# Mutations in a nanobody designed against ribosomal protein bL21

The starting design was a 122-residue nanobody (VHH) that the prediction could not place reliably on its target, large ribosomal subunit protein bL21 from Verrucomicrobiae. All structures and rankings here came from computation, not from experiment.

Target sequence: MYAVVKTGGRQYKVTEGATIEVNRVRGDEGSSLTLDSVLMVNHDGSVKIGAPTLDGATVEAEVIRHTRGPKLVVWKMKRRKGYRNKNGHRQDLSVLKINKINV

Starting nanobody: QVQLQESGGGLVQAGGSLRLSCAASGNIFSIDWMGWYRQAPGKERELVAGIIDSGETNYADSVKGRFTISRDNAKNTVYLQMNSLKPEDTAVYYCAVIAYLSPYTNEVDTYWGQGTQVTVSS

Backbone model:
Amino acid sequence: MYAVVKTGGRQYKVTEGATIEVNRVRGDEGSSLTLDSVLMVNHDGSVKIGAPTLDGATVEAEVIRHTRGPKLVVWKMKRRKGYRNKNGHRQDLSVLKINKINV
Amino acid sequence: QVQLQESGGGLVQAGGSLRLSCAASGNIFSIDWMGWYRQAPGKERELVAGIIDSGETNYADSVKGRFTISRDNAKNTVYLQMNSLKPEDTAVYYCAVIAYLSPYTNEVDTYWGQGTQVTVSS
Repeated sequence: MYAVVKTGGRQYKVTEGATIEVNRVRGDEGSSLTLDSVLMVNHDGSVKIGAPTLDGATVEAEVIRHTRGPKLVVWKMKRRKGYRNKNGHRQDLSVLKINKINV
Repeated sequence: QVQLQESGGGLVQAGGSLRLSCAASGNIFSIDWMGWYRQAPGKERELVAGIIDSGETNYADSVKGRFTISRDNAKNTVYLQMNSLKPEDTAVYYCAVIAYLSPYTNEVDTYWGQGTQVTVSS
């Protein structure tokens, strides 16, 4: 069973027991949160897809730690006007453990 | 960075058939789900059919037995074979795709096509 969830402006494919790195969420390490923007669930071949979200579907997660991502390779990513020129920028991230997918 | 190109729409008589195609191009690592939505004038967009990378499918009740979805993973292309068409099938049909852009993250994105018109005359 897996779901696609939206958090921090990004979408992630998740399974129960997995960990993911997402844009920094609020909450202390060890705290729980509920992700309620679920776009899709595949439950053992039974696929449900929202328009855009599935009402009543949630994902229960635990904040394992807050961290920072690797440095961005700025010269490879300067394709758009307005990109920051600051070399060495790191994203604020949170590591979440996925405890349960509720459908 | 990802573009969807729909084709195969048009005008057909009731009882006829059409085959829609949608090719995904751009910076794609892999495609998790592909599908078709439709929107008739004055109505909300509705799911018609979807297919995941393993080949499992789902259909709206209104099209079961008449429509068949399939995909070619080598070409990143999804097809909708529409048989026994009815005037009620008249709509703009939109391709939709959920895709990974990198092998190193669980991050996915959703992309939509521009739509192709299907008109079924009585």

Residues are numbered sequentially along each chain, not by an antibody scheme. Each mutant was made from the running best and compared with it.

## N106->T

Replacing N106 in the binder's CDR3 with threonine ranked lower than the starting design. Neither version had a dependable pose, so no contact could explain the difference.

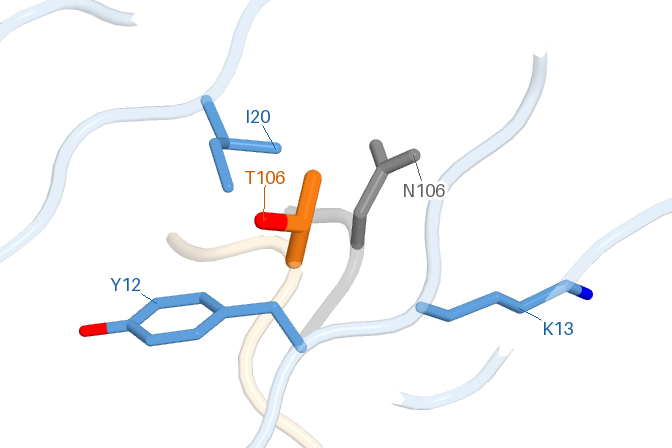
N106->T near target Y12, K13 and I20, with the old side chain gray, the new one orange and target residues blue. Each close-up shows one of several predicted models, with close polar atoms joined by dashes; some don't hold up in repeat predictions, and the text doesn't count them.

## V108->A

V108->A, also in CDR3, ranked lower. Alanine offers less hydrophobic surface than valine, but with both poses uncertain, the drop could not be traced to an interaction.

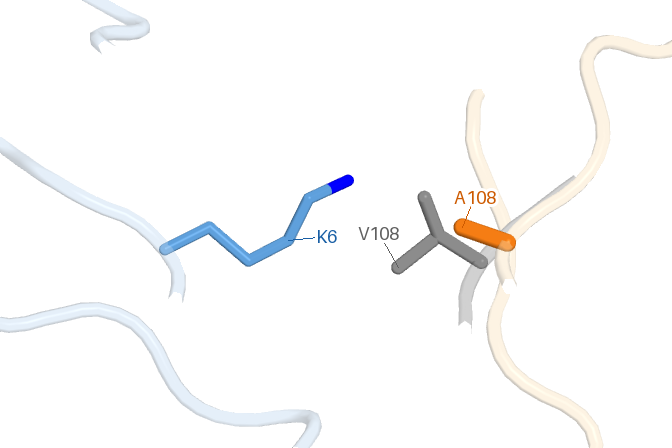
V108->A with target K6, the old binder laid onto the new pose.

## Y100->F

The CDR3 mutant Y100->F ranked higher and became the running best. The nanobody now took up a defined position, with F100 resting against target K13. A ring without its hydroxyl may better suit the hydrocarbon stretch of that lysine, although the earlier pose was too uncertain to show what tyrosine had done.

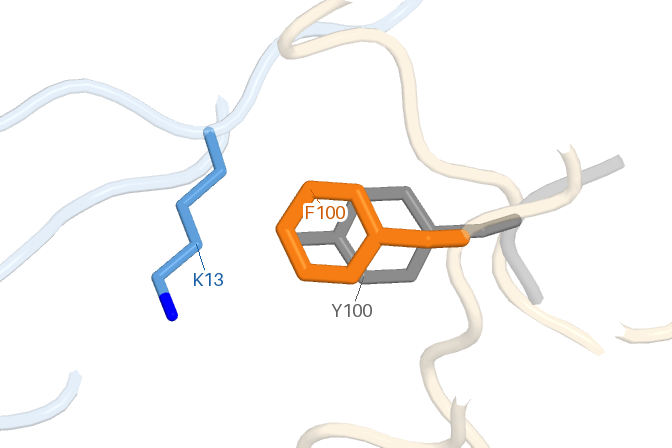
Y100->F beside target K13.

## N106->W

With tryptophan at CDR3 position 106, the design ranked far lower. N106 had formed backbone and side-chain hydrogen bonds to the backbone of target K13 and had lain against target I20. The mutant could not be placed reliably, suggesting that an indole was too bulky where the two main chains met.

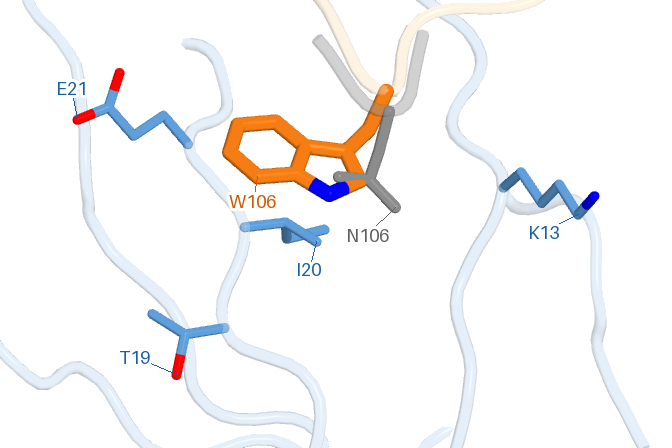
N106->W among target K13, T19, I20 and E21.

## E107->Y

E107->Y in CDR3 ranked far lower. The glutamate had lain along target R10 and Y12 and formed a salt bridge with R10. Tyrosine removed the charge and added a rigid ring, and either change might account for the pose becoming uncertain.

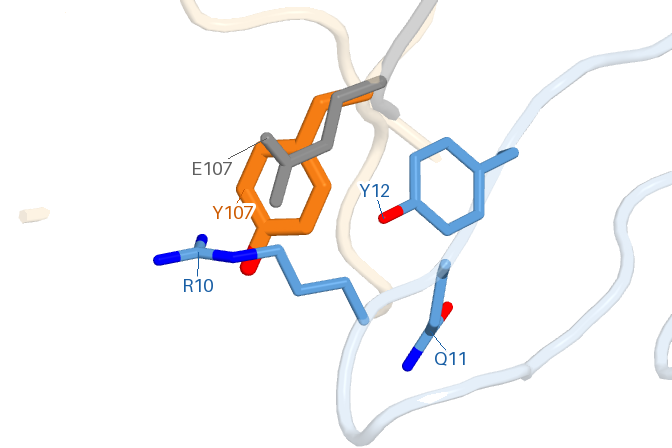
E107->Y alongside target R10, Q11 and Y12.

## D32->Y

Tyrosine in place of the CDR1 residue D32 also ranked far lower. The aspartate had sat against target Y2 and K13, hydrogen-bonding to the first and forming a salt bridge with the second. No dependable pose remained, perhaps because the ring needed more room than this site offered.

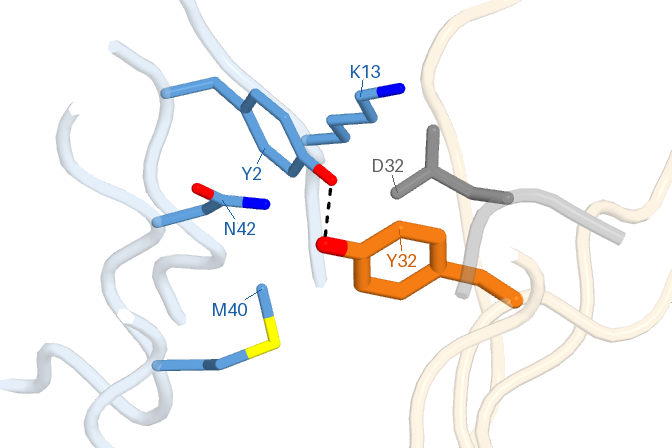
D32->Y with target Y2, K13, M40 and N42.

## I98->S

The I98->S mutant, altered near the start of CDR3, ranked lower. Isoleucine had covered target V4 and M40, both nonpolar strand residues. A small, polar serine would probably leave that patch poorly covered, and the mutant had no settled position.

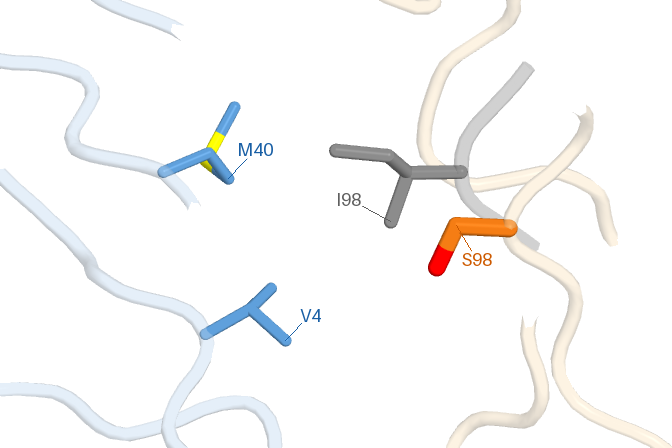
I98->S near target V4 and M40.

## D32->N

D32->N in CDR1 left the ranking about level and was not kept. Asparagine preserved the hydrogen bond and close contact with target Y2 but lost the salt bridge and contact with target K13. That charge pair therefore appeared to contribute little on balance.

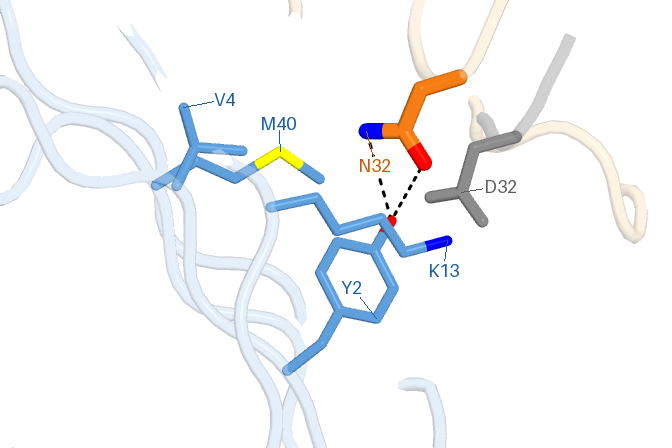
D32->N with target Y2, V4, K13 and M40.

## E56->N

Exchanging E56 in CDR2 for asparagine ranked higher, and the mutation joined Y100->F in the running best. Glutamate had only grazed target D44 and G45, whereas N56 settled against G45, in a target loop, and hydrogen-bonded to its backbone. Binder Y37, L47 and I52 also gained contacts with target A51, I49 and V47, respectively. Removing a negative charge near D44 may have let this side of the nanobody draw closer.

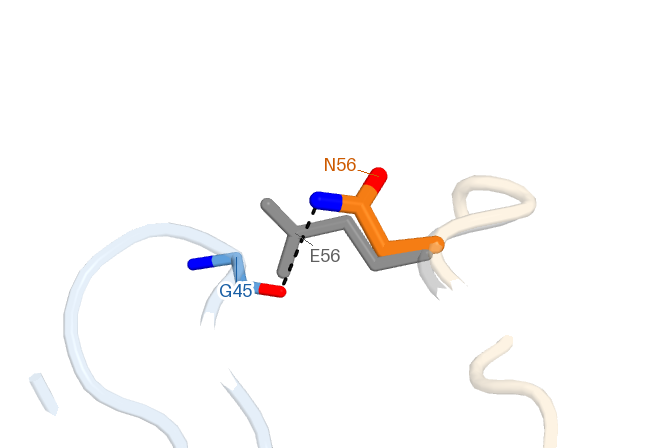
E56->N beside target G45, the old binder laid onto the new pose.

## E107->D

Shortening the CDR3 residue E107 to aspartate ranked lower. D107 kept the salt bridge with target R10 and the contact with target Y12, but no longer lay along the arginine. Charge alone thus seemed insufficient, with the extra methylene of glutamate probably supplying useful reach and packing.

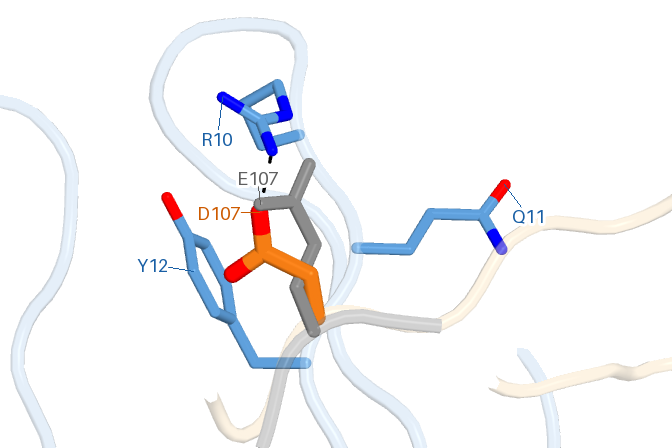
E107->D alongside target R10, Q11 and Y12.

## V108->L

V108->L in CDR3 ranked far lower. Valine had nestled against target V4, Q11 and Y12 while its backbone hydrogen-bonded to that of Q11. With leucine, the pose became uncertain. Since alanine had also ranked lower, the site plausibly favored the size and β-branching of valine, which suits an extended backbone.

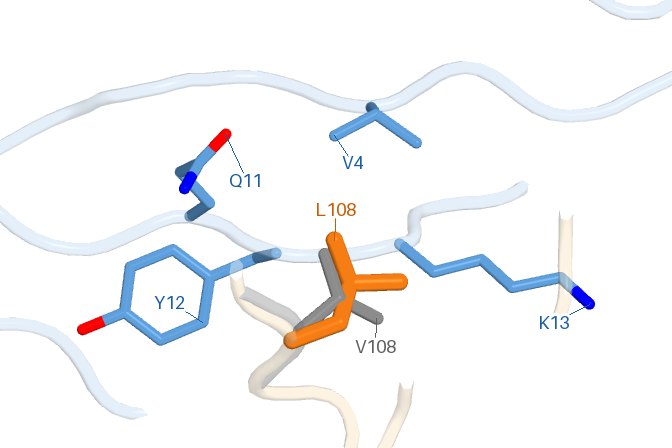
V108->L among target V4, Q11, Y12 and K13.

## N58->K

A lysine at CDR2 position 58 ranked far lower. N58 had only brushed target V47, and K58 made no lasting target contact. Elsewhere, binder I52 lost its contact with V47, and binder N56 its hydrogen bond to target G45. Binder Y37 and I98 gained contacts with target I49 and M40, respectively. The long, charged side chain may have shifted CDR2, disturbing its neighbors' interactions.

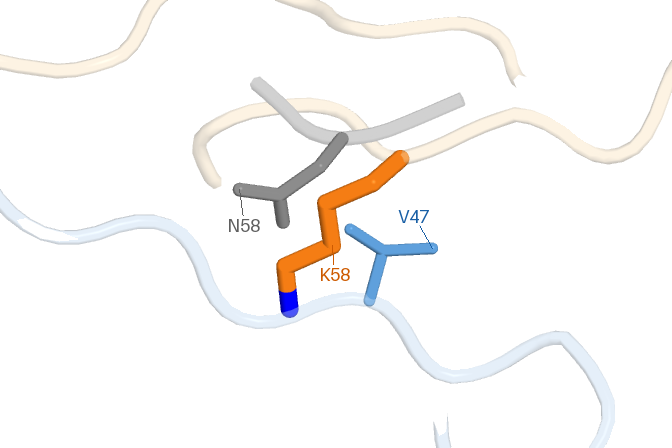
N58->K near target V47.

## W33->Y

The CDR1 mutant W33->Y ranked lower. Both rings lay against target M40 and I49, so the contacts did not explain the decline. One possibility was that the tyrosine hydroxyl was poorly suited to this nonpolar surface.

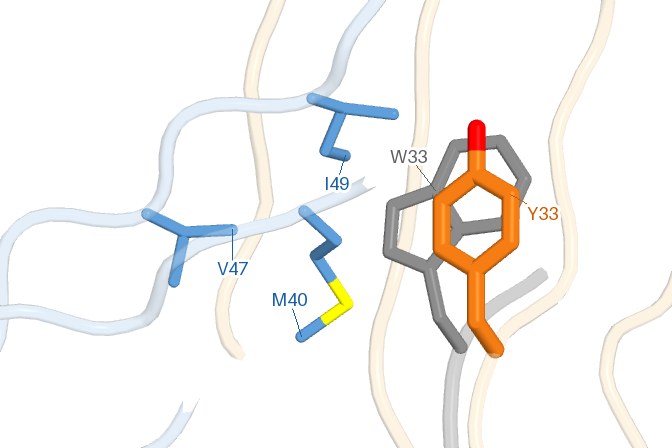
W33->Y with target M40, V47 and I49.

## I52->Y

Substituting tyrosine for I52 in CDR2 ranked far lower. Isoleucine had made a hydrophobic contact with target V47, and the mutant could no longer be positioned with confidence. The larger, more polar side chain probably did not fit against this strand.

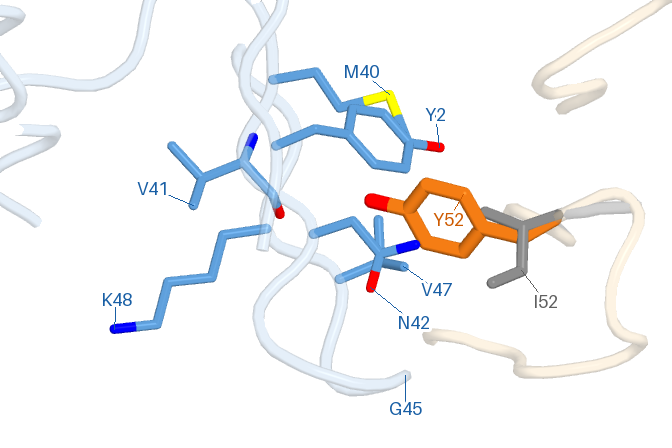
I52->Y laid onto the earlier design's pose, with target Y2, M40, V41, N42, G45, V47 and K48.

## D32->L

D32->L in CDR1 ranked far higher and was carried forward. Leucine gave up the hydrogen bond to target Y2 and the salt bridge with target K13, and instead fitted against both residues. Binder N106 also lost its side-chain hydrogen bond to the K13 backbone and its contact with target I20. With asparagine about level and tyrosine far lower, the site appeared to prefer a medium-sized nonpolar group against the Y2 ring and the K13 hydrocarbon chain.

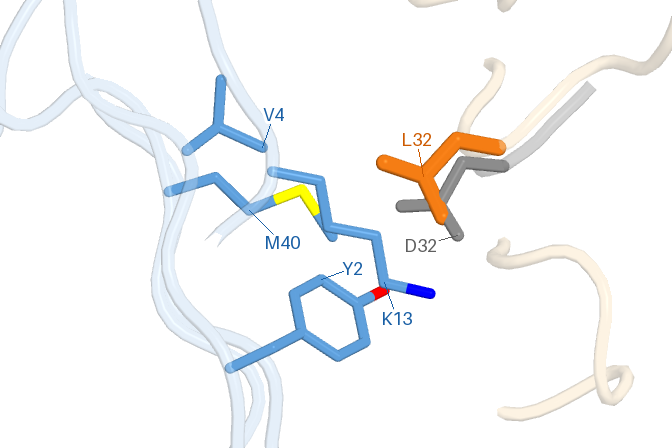
D32->L with target Y2, V4, K13 and M40.

## W33->F

Phenylalanine at CDR1 position 33 ranked about the same as tryptophan, and the running best stood. F33 maintained the contacts with target M40 and I49, and binder N58 gained a hydrogen bond to the backbone of target V47. A smaller ring thus seemed adequate, pointing to the hydroxyl as the drawback of tyrosine, although that mutant had been made before D32->L.

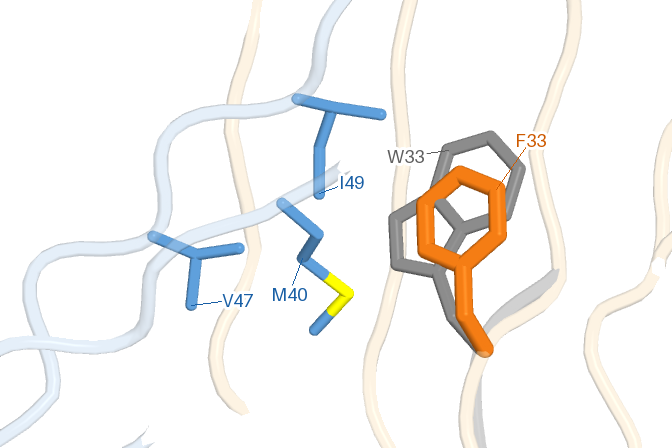
W33->F with target M40, V47 and I49.

## I52->A

Trimming I52 in CDR2 to alanine ranked lower. Where isoleucine had rested against target V47, alanine came only lightly into contact with target N42 and V47. Together with the tyrosine result, this suggested a need for a mid-sized aliphatic side chain.

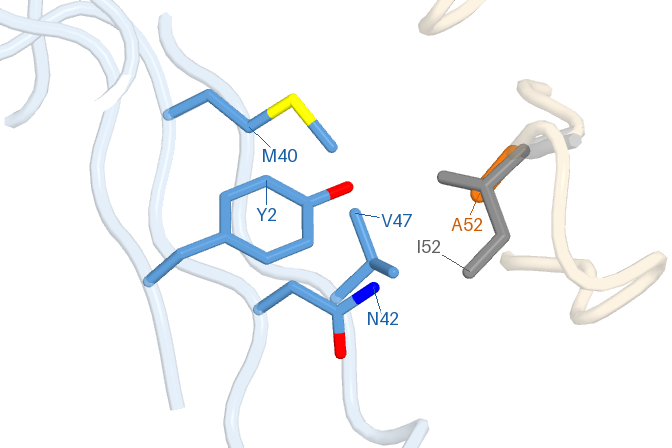
I52->A with target Y2, M40, N42 and V47.

## The final design

The overall best carried Y100->F, E56->N and D32->L. It ranked far higher than the start and had a confidently predicted interface, although whether it really binds is unknown.

Final nanobody: QVQLQESGGGLVQAGGSLRLSCAASGNIFSILWMGWYRQAPGKERELVAGIIDSGNTNYADSVKGRFTISRDNAKNTVYLQMNSLKPEDTAVYYCAVIAFLSPYTNEVDTYWGQGTQVTVSS

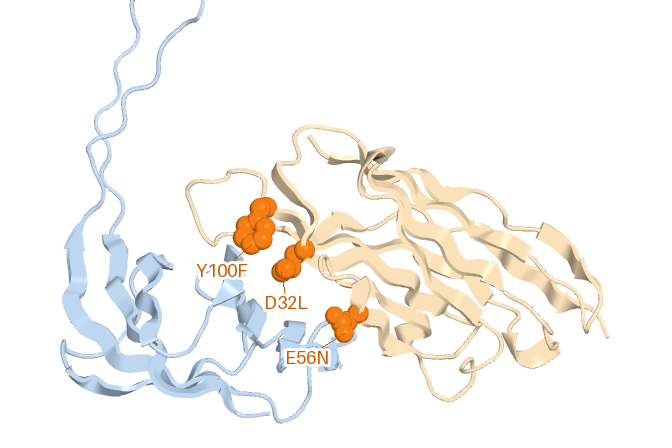
The whole final complex, with the target pale blue, the binder pale orange and the side chains that differ from the start as orange spheres.

## What the predictions favor against bL21

The predictions favored a CDR3 running along the target strand from R10 to K13, with backbone hydrogen bonds from binder N106 to target K13 and from binder V108 to target Q11. Binder T110, which was not varied, also hydrogen-bonded to Q11. Along this stretch the preferred side chains were asparagine at 106, valine at 108 and glutamate at 107, which both paired with target R10 and lay along it.

Elsewhere the preference was mostly for nonpolar side chains of matching size: leucine at 32 against target Y2 and K13, phenylalanine at 100 against K13, tryptophan or phenylalanine at 33 against target M40 and I49, and isoleucine at 52 against target V47. Isoleucine was also preferred to serine at 98, though it had no firm contact in the final model. A neutral asparagine at 56 suited the target's G45 loop, and the unvaried framework residues L47 and Y37 extended the interface over target I49, G50 and A51.

The predictions disfavored large aromatics at binder positions 32, 52, 106 and 107, smaller side chains at 52, 98, 107 and 108, leucine at 108, threonine at 106, tyrosine at 33 and 100, glutamate at 56 and lysine at 58.